The target is a DUF6957 domain-containing protein from Pseudomonas: MNEIKARLAGPALHMPGVKLDVEDAIEQVKERYPGRSHCVVSDWVWLDLAAPEEVLQGIRAQGQQPVMILAFNALYDSLDSDISESWVRTQPMVEFSDSKFFVTAHTVYVLVGDGQRRRMQLSTVLKVF

The starting binder is a nanobody: QVQLQESGGGLVQPGGSLRLSCAASGFTFSDYEMYWVRQAPEKGLEWVSTIWLNGNIKYYKDSVKGRFTVSRDNAKNTLYLQMNSLKPEDAAQYYCARFPDRLSRRDNPAYRGQGTQVTVSS

Predicted structure:
């Protein structure tokens, strides 16, 4: 956690989001993506991933975009009721819909509240443990 | 249930080689980037290498570049680390790890095996 926060230094853009409480977020994601694993998050950062072009094209060839979410507050996880003091780093985006549904290969993340948008090297993201 | 089991460690002379394997089960292996990490006595976990979903993207800690090669066989659900030109500072317990879907300050290392020991004798 602290190591990732230290690497978020530098300029950020404000990214407006959707004002939605957790219960409504759960209802909406179940309706839009029935049967999918889902996680409601706040305090999130939209990461545009920087990497050599060959790497970026590899991500796109898998049906993804070079974007990830870091979220510092997990409000609900459909697979795990113990979410205290947890944060999320997603896999690359498959799609983003309705200004709030950040879809990855396995999980739909519902972004609630406003967030930030930043550019970050993929190599930096992948070194966090 | 996610399971990872490392093997292939052992005792080797400086300059020698080892190949580690990691058998994965309980999840769709090809959908996840995989990691090698290591831990020497009295030290924290140290990232060694990452390999992307289909194996076409690989990253290495600077001190192992050119000596270590990560690979995966998605048909066999197996991750590999070829370690060449081993040095005393490479001695450690080596773990493979899957990135967890969610992290907490207590979840490290939520999805790794029991490890395999690499010892480099002088």
């Amino acid at each position: 956690m602290n190591e990732i926060k230290a690497r978020l230094a530098g300029p950020a853009l404000h990214m407006p989001g959707v004002k939605l409480d957790v219960e409504d977020a759960i209802e909406q994601v179940k309706e839009r993506y029935p049967g999918r694993s889902h996680c409601v998050v706040s305090d999130w950062v939209w990461l545009d991933l920087a990497a050599p072009e060959e790497v970026l094209q590899g991500i796109r060839a898998q049906g993804q975009q070079p974007v990830m979410i870091l979220a510092f507050n997990a409000l609900y996880d459909s697979l795990d009721s113990d979410i205290s003091e947890s944060w999320v780093r997603t896999q690359p985006m498959v799609e983003f819909s309705d200004s709030k549904f950040f879809v990855t290969a396995h999980t739909v993340y519902v972004l609630v509240g406003d967030g930030q948008r930043r550019r970050m090297q993929l190599s930096t993201v992948l070194k966090v443990f | 249930q996610v399971q990872l089991q490392e093997s292939g460690g052992g005792l080797v002379q400086p300059g020698g080689s080892l190949r580690l394997s990691c058998a994965a089960s309980g999840f769709t292996f090809s959908d996840y980037e995989m990691y090698w990490v290591r831990q020497a006595p009295e030290k924290g976990l140290e990232w060694v290498s990452t390999i992307w979903l289909n194996g076409n993207i690989k990253y290495y800690k600077d001190s192992v570049k050119g000596r270590f090669t990560v690979s995966r066989d998605n048909a066999k659900n197996t991750l590999y680390l070829q370690m060449n030109s081993l040095k005393p500072e490479d001695a450690a317990q080596y773990y493979c790890a899957r990135f967890p879907d969610r992290l907490s300050r207590r979840d490290n290392p939520a999805y790794r095996g029991q490890g395999t020991q690499v010892t480099v004798s002088s």

The site combines a greasy helical patch (target Val55, Ile59, Leu126), acidic residues (Asp77, Asp80) and a loop carrying Arg89 and Gln91. Numbering is sequential along each chain, rather than by an antibody scheme. Substituted residues always belong to the binder, and their contact partners to the target. All structures and changes in binding here are computed, not measured.

Round 1 makes Tyr32Asn and Arg102Leu in the starting design, our first baseline. Tyr32 in CDR1 rests on target His106, while Arg102 in CDR3 salt-bridges Asp77 and Asp80. Modelled with the target, the variant seems a weaker binder. No reliable pose emerges, so lost ring packing and charge pairing are only possible causes.

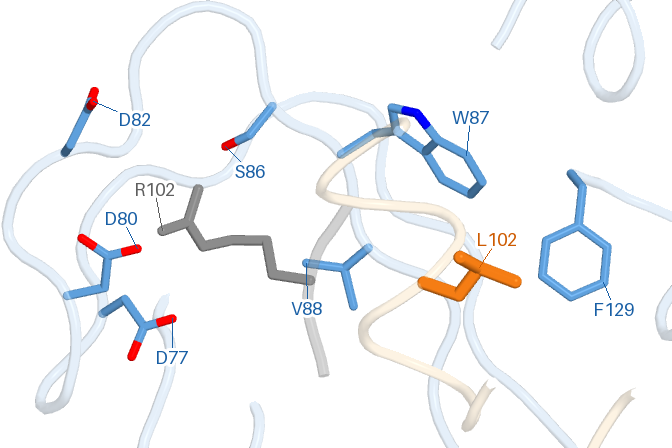
Arg102Leu overlaid on the earlier pose near target Asp77 and Asp80, with the old side chain gray, the new orange and target residues blue. Each close-up shows one of several predicted models, with close polar atoms joined by dashes; some don't hold up in repeat predictions, and the text doesn't count them.

Round 2 tries Trp52Val and Leu53Ile in CDR2. Trp52 lies against target Ile59, Pro92 and Leu126; Leu53 grazes Gln62 and Gln64. With these introduced, predicted affinity falls sharply. The pose is uncertain, but valine is probably too small to cover the same hydrophobic surface.

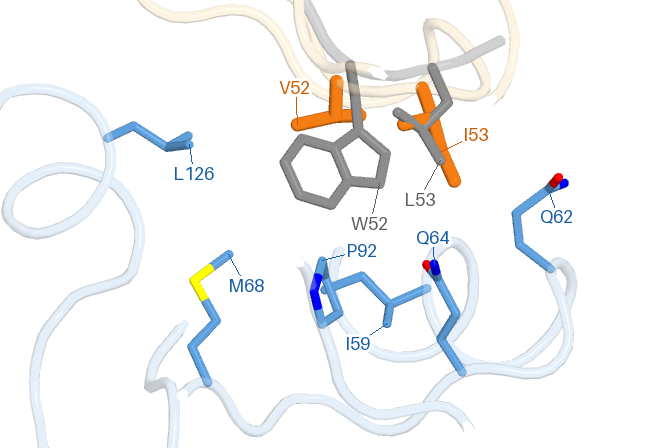
Trp52Val and Leu53Ile near target Ile59, Gln62, Pro92 and Leu126.

Round 3 combines Asn54Asp, Ile57Thr and Arg102Thr. In CDR2, Asn54 brushes target Gln62 and Ile57 meets Val55, while Arg102 holds the two aspartates. Predicted binding is weaker than in the baseline. Threonine offers less greasy surface at 57 and no charge at 102, though no dependable structure confirms either explanation.

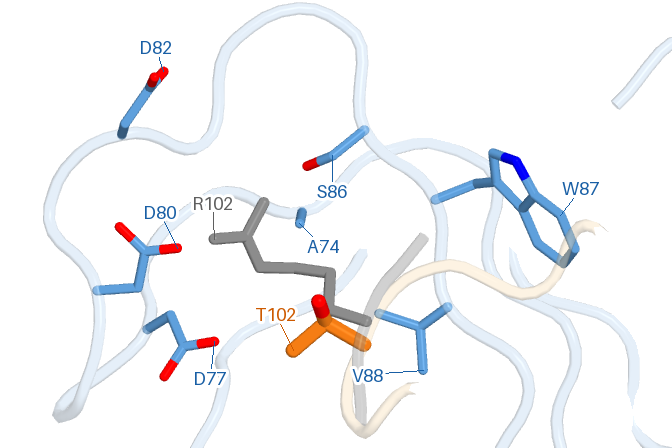
Arg102Thr overlaid on the earlier pose near target Asp77 and Asp80.

Round 4 makes Asn54Asp, Pro100Thr and Asp101Arg. Asn54 brushes target Gln62; in CDR3, Pro100 has no steady partner and Asp101 hardly reaches Arg89 and Tyr109. The modelled variant appears a much stronger binder and becomes the baseline.

The pose shifts, and Arg101 salt-bridges target Asp77, hydrogen-bonds to Ser37 and Thr107, lies against Leu79 and Tyr109, and pairs backbones with Arg89. Binder Phe99 gains target Thr90 and Gln91. A long cation reaching an acidic patch looks like the main gain, although Asp54 and Thr100, without steady contacts, could help through loop shape.

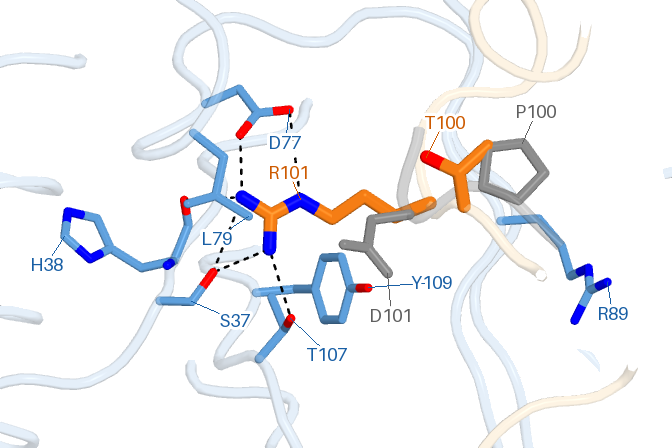
Asp101Arg and Pro100Thr near target Ser37, Asp77, Arg89 and Tyr109.

Round 5 tries Phe99Gln and Arg102Phe. Phe99 in CDR3 covers target Arg89, Thr90 and Gln91, and Arg102 still pairs with Asp77 and Asp80. With both introduced, computed affinity drops steeply. Gln99 hydrogen-bonds to the Arg89 backbone, and Phe102 settles against Ile83 and Val88, apparently a poor trade for the old packing and salt bridges.

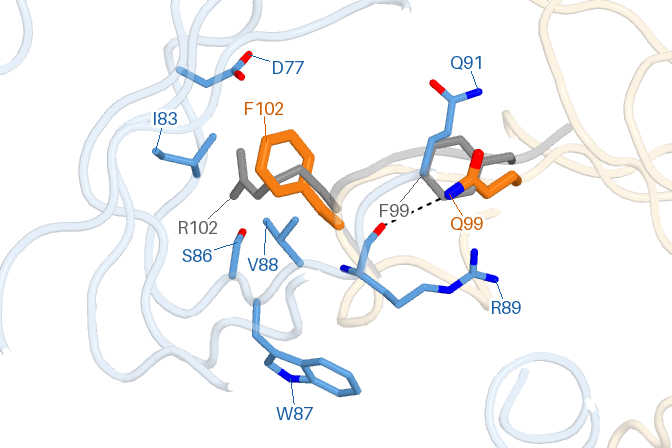
Arg102Phe and Phe99Gln near target Asp77, Ile83, Val88 and Arg89.

Round 6 pairs Ile57Val with Phe99Asp, changing contacts with target Val55 and the Arg89 loop respectively. Binding is predicted to be far weaker than the baseline's. There is no trustworthy pose, but a negative charge near Arg89 may be no substitute for a broad ring.

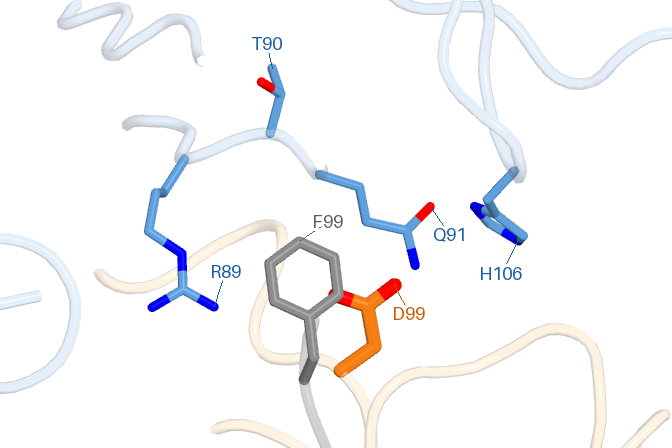
Phe99Asp near target Arg89, Thr90 and Gln91.

Round 7 makes Thr50Trp, Phe99Leu and Arg102Asn. Thr50 in CDR2 hydrogen-bonds to the backbone of target Leu126, Phe99 covers the Arg89 loop, and Arg102 holds the aspartates. The modelled variant looks a much weaker binder. In a shifted pose, Leu99 moves to Phe129 and Asn102 bonds to Asp77 and Tyr109. Trp50 takes the Leu126 contact that binder Trp52 loses, suggesting crowding.

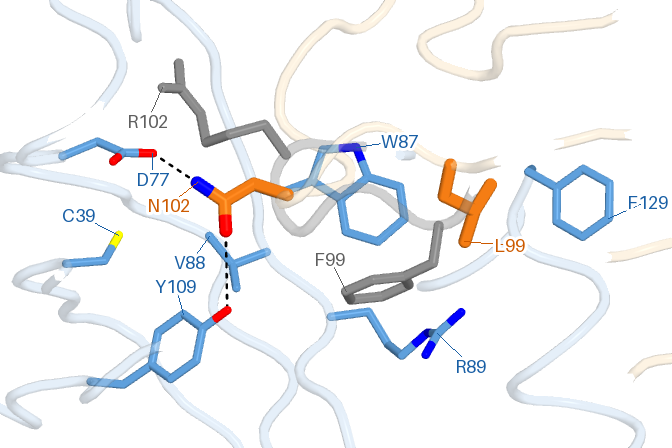
Arg102Asn and Phe99Leu near target Asp77, Arg89, Tyr109 and Phe129.

Round 8 tries Glu33Asp and Tyr35Thr in CDR1. Glu33 salt-bridges target Arg89 and bonds to Gln91, and Tyr35 also hydrogen-bonds to Arg89. With these in place, predicted affinity falls a long way. The pose is unresolved; plausibly the shorter side chains cannot reach the arginine.

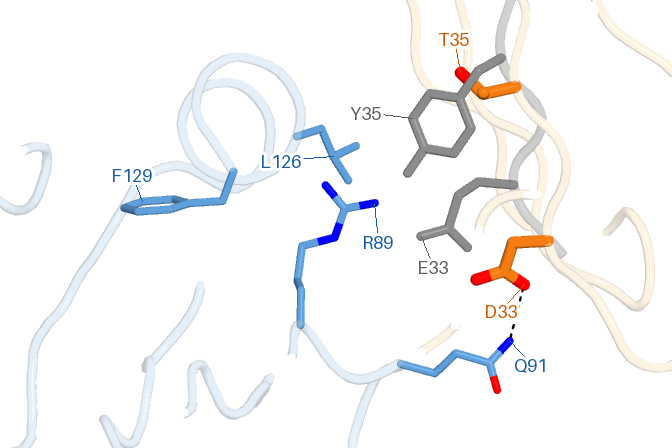
Glu33Asp and Tyr35Thr near target Arg89 and Gln91.

Round 9 makes Tyr59Leu in CDR2 and Arg106Gln in CDR3. Tyr59 lies on target Ser123, Leu126 and Lys127; Arg106 bonds to the Phe129 backbone and sits near Arg89. Predicted binding is stronger than in the baseline, and both substitutions carry forward.

Leu59 keeps Ser123 and Leu126, while Gln106 and the binder's framework Val37 and Trp47 gather on target Phe129. Relief of repulsion between the two arginines is a likely contributor, though neither substitution is tested alone.

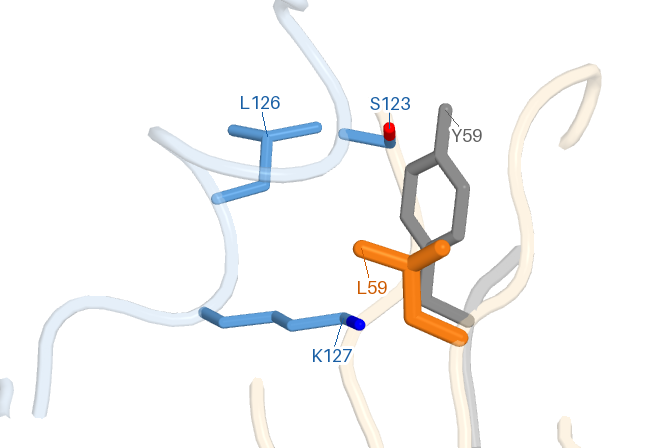
Tyr59Leu near target Ser123, Leu126 and Lys127.

Round 10 combines Arg101Met, Arg102Thr and Gln106Arg. Both arginines salt-bridge target Asp77, and Gln106 touches Phe129. In the model, this variant is a far weaker binder. The pose shifts: Met101 takes over Thr90 and Gln91 from binder Phe99, Thr102 hydrogen-bonds to Asp77, and Arg106 skims Glu85. Losing both arginines' salt bridges probably matters.

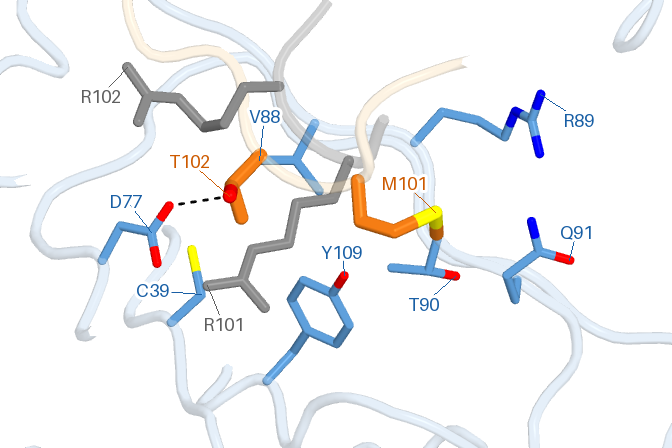
Arg101Met and Arg102Thr near target Asp77, Thr90 and Gln91.

Round 11 tries Glu33Phe and Gln106Ile, replacing partners of target Arg89 and Phe129 respectively. With both introduced, computed affinity drops heavily. Ile106 keeps Phe129, and Phe33 lies against Gln91, Pro92 and Leu126. The missing salt bridge to Arg89 is the likelier cost.

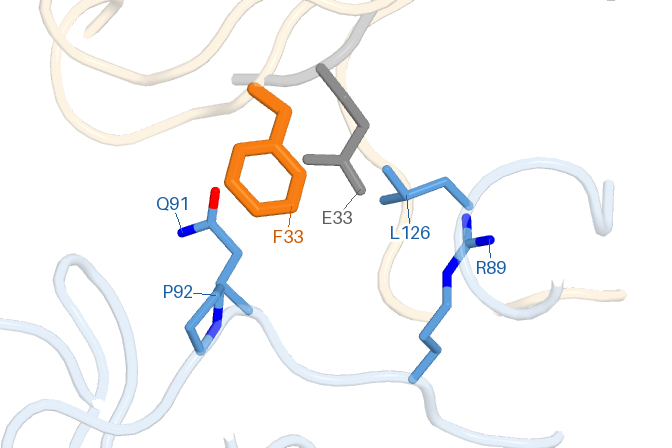
Glu33Phe near target Arg89, Gln91, Pro92 and Leu126.

Round 12 makes Thr50Trp, Trp52Leu and Phe99Asn. Thr50 bonds to target Leu126, Trp52 spans Ile59, Met68, Pro92, Leu122 and Leu126, and Phe99 covers the Arg89 loop. Expected binding is much weaker than the baseline's. Trp50 reaches Leu122 and Leu126, Leu52 meets only Ile59 and Gln62, and Asn99 bonds to Arg89, which loses its bridge to binder Glu33. The damage seems spread across the interface.

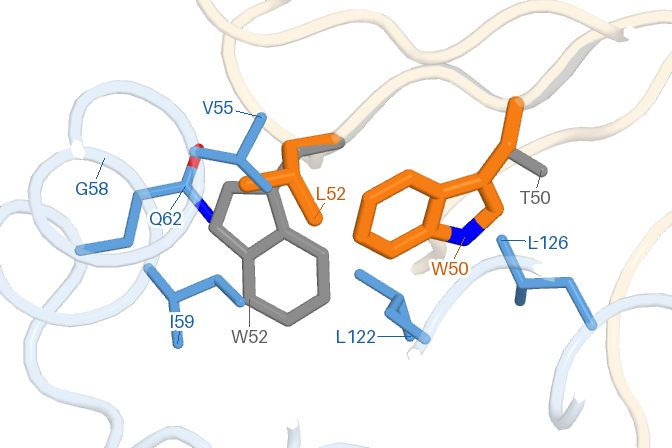
Trp52Leu and Thr50Trp near target Ile59, Leu122 and Leu126, with the old binder overlaid on the new pose.

Round 13 pairs Tyr35Gly with Arg101Val. Tyr35 bonds to target Arg89, and Arg101 to Ser37, Asp77 and Thr107. The modelled variant seems a much poorer binder. It cannot be placed reliably, but neither replacement has a side chain able to make those bonds.

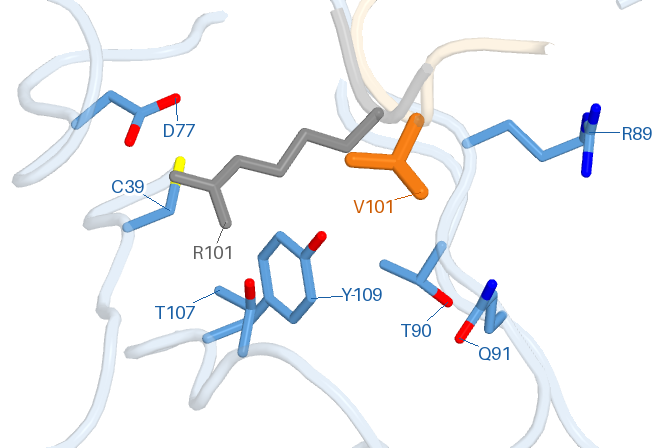
Arg101Val near target Asp77, Arg89, Thr107 and Tyr109.

Round 14 tries Phe99Val and Gln106Trp, at the target's Arg89 loop and Phe129 respectively. With these introduced, predicted affinity falls sharply. Val99 scarcely reaches Arg89, Trp106 only grazes Lys127, and binder Val37 and Trp47 lose Phe129. Too little bulk at 99, too much at 106, or both could be responsible.

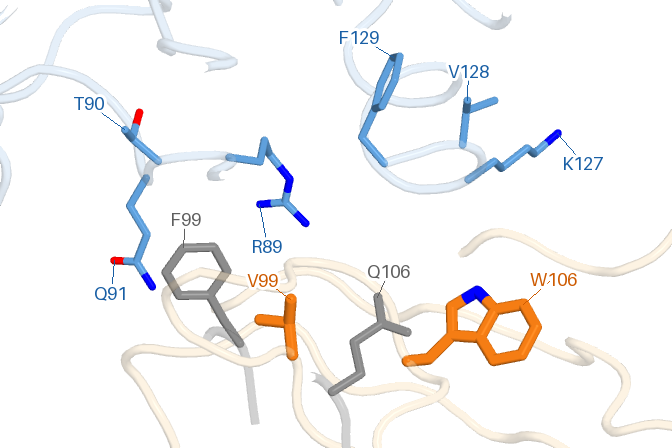
Phe99Val and Gln106Trp near target Arg89, Lys127 and Phe129.

Round 15 combines Ile57Thr, Arg101Leu and Leu103Phe. Ile57 touches target Val55, Leu122 and Leu126, Arg101 bridges to Asp77, and Leu103 in CDR3 nestles among Met1, Trp87, Arg89 and Val128. Computed binding is far weaker than in the baseline. The backbone bonds at 101 and 103 survive, but Leu101 turns to Gln91, Phe103 keeps only Trp87, and Thr57 hardly meets Val55. Backbone pairing alone apparently is not enough.

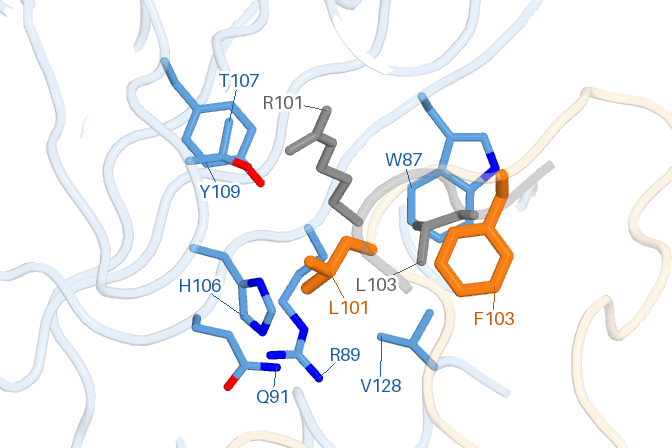
Arg101Leu and Leu103Phe near target Trp87, Arg89 and Gln91.

Round 16 makes Tyr35Met and Thr50Leu, replacing residues that hydrogen-bond to target Arg89 and the Leu126 backbone. The variant models as a much weaker binder. Both new side chains lean on Leu126 in a shifted pose, and binder Glu33 loses its salt bridge. Added grease seemingly cannot repay those polar contacts.

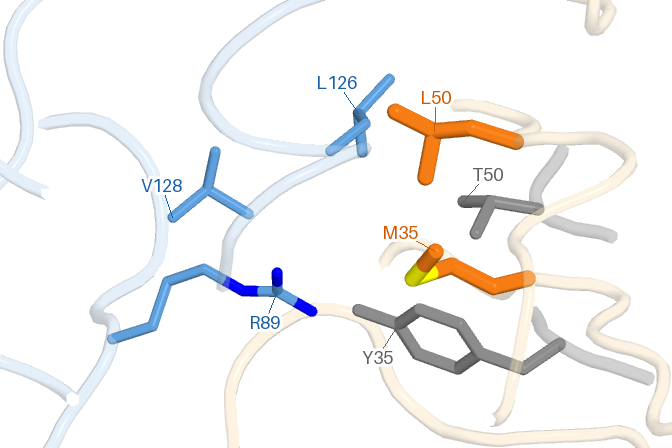
Tyr35Met and Thr50Leu near target Arg89, Leu126 and Val128.

Round 17 tries Tyr32Arg and Leu103Val. Tyr32 rests on target His106, and Leu103 among Met1, Trp87, Arg89 and Val128. With both introduced, predicted affinity falls. Arg32 only brushes Gln91 and His106, and Val103 retains just Trp87, so thinner packing at either position could explain it.

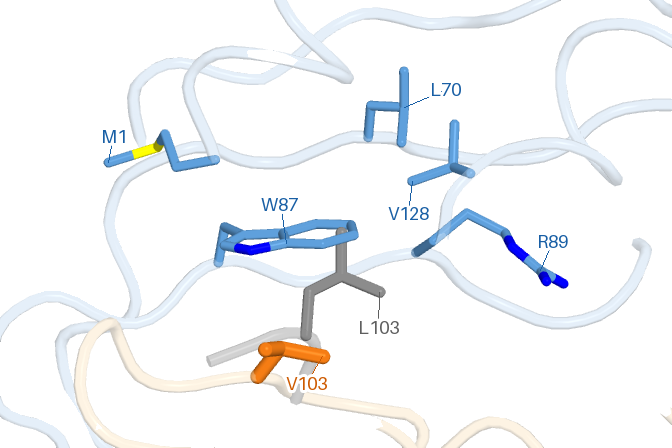
Leu103Val near target Met1, Trp87, Arg89 and Val128.

Round 18 makes Asp31His, Ile57Tyr and Arg102Met. Asp31 in CDR1 bonds to target Gln91 and His106, Ile57 sits on the helical patch, and Arg102 bridges Asp77 and Asp80. Predicted binding is about as strong as in the baseline, which stays unchanged. His31 keeps the same partners, Tyr57 adds target Pro52, and Met102 lies along Ala74, Asp77, Ile83, Ser86 and Val88. The salt bridges at 102 therefore look replaceable in this setting, perhaps because new packing compensates.

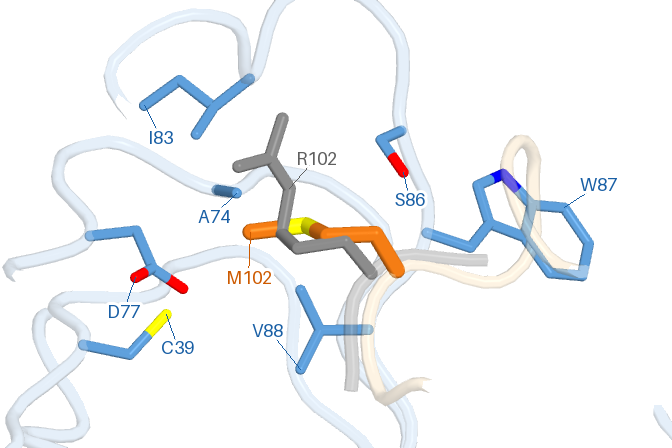
Arg102Met near target Ala74, Asp77, Ile83 and Val88.

The best design overall comes from round 9 and is predicted to bind far better than the start. It carries Asn54Asp, Tyr59Leu, Pro100Thr, Asp101Arg and Arg106Gln: QVQLQESGGGLVQPGGSLRLSCAASGFTFSDYEMYWVRQAPEKGLEWVSTIWLDGNIKLYKDSVKGRFTVSRDNAKNTLYLQMNSLKPEDAAQYYCARFTRRLSRQDNPAYRGQGTQVTVSS

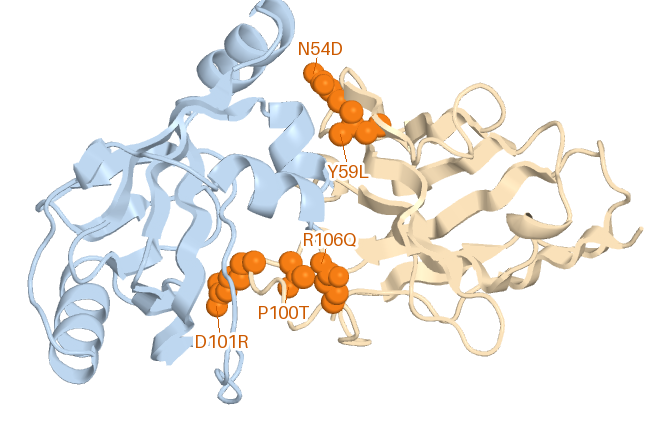
The whole final complex, target pale blue and binder pale orange, with side chains that differ from the start as orange spheres.

So what does this target want? The predictions favor a binder that surrounds target Arg89 with a long acid at 33, a hydrogen-bonding tyrosine at 35 and an aromatic ring at 99, with neutral glutamine nearby at 106. They favor arginine at 101 for target Asp77 and its polar neighbors, and leucine at 103 against Trp87. On the helical patch they prefer binder Trp52, hydrophobic side chains at 57 and 59, and a small hydroxyl-bearing residue at 50, while framework Val37, Leu45 and Trp47 cradle target Phe129.

Binder positions 31, 57 and 102 show some latitude. Since the substitutions come in groups, each preference is an inference, but the predictions argue against shrinking 52 or 99, bulking up 50, removing the charge at 101, or trading the polar partners of target Arg89 for grease.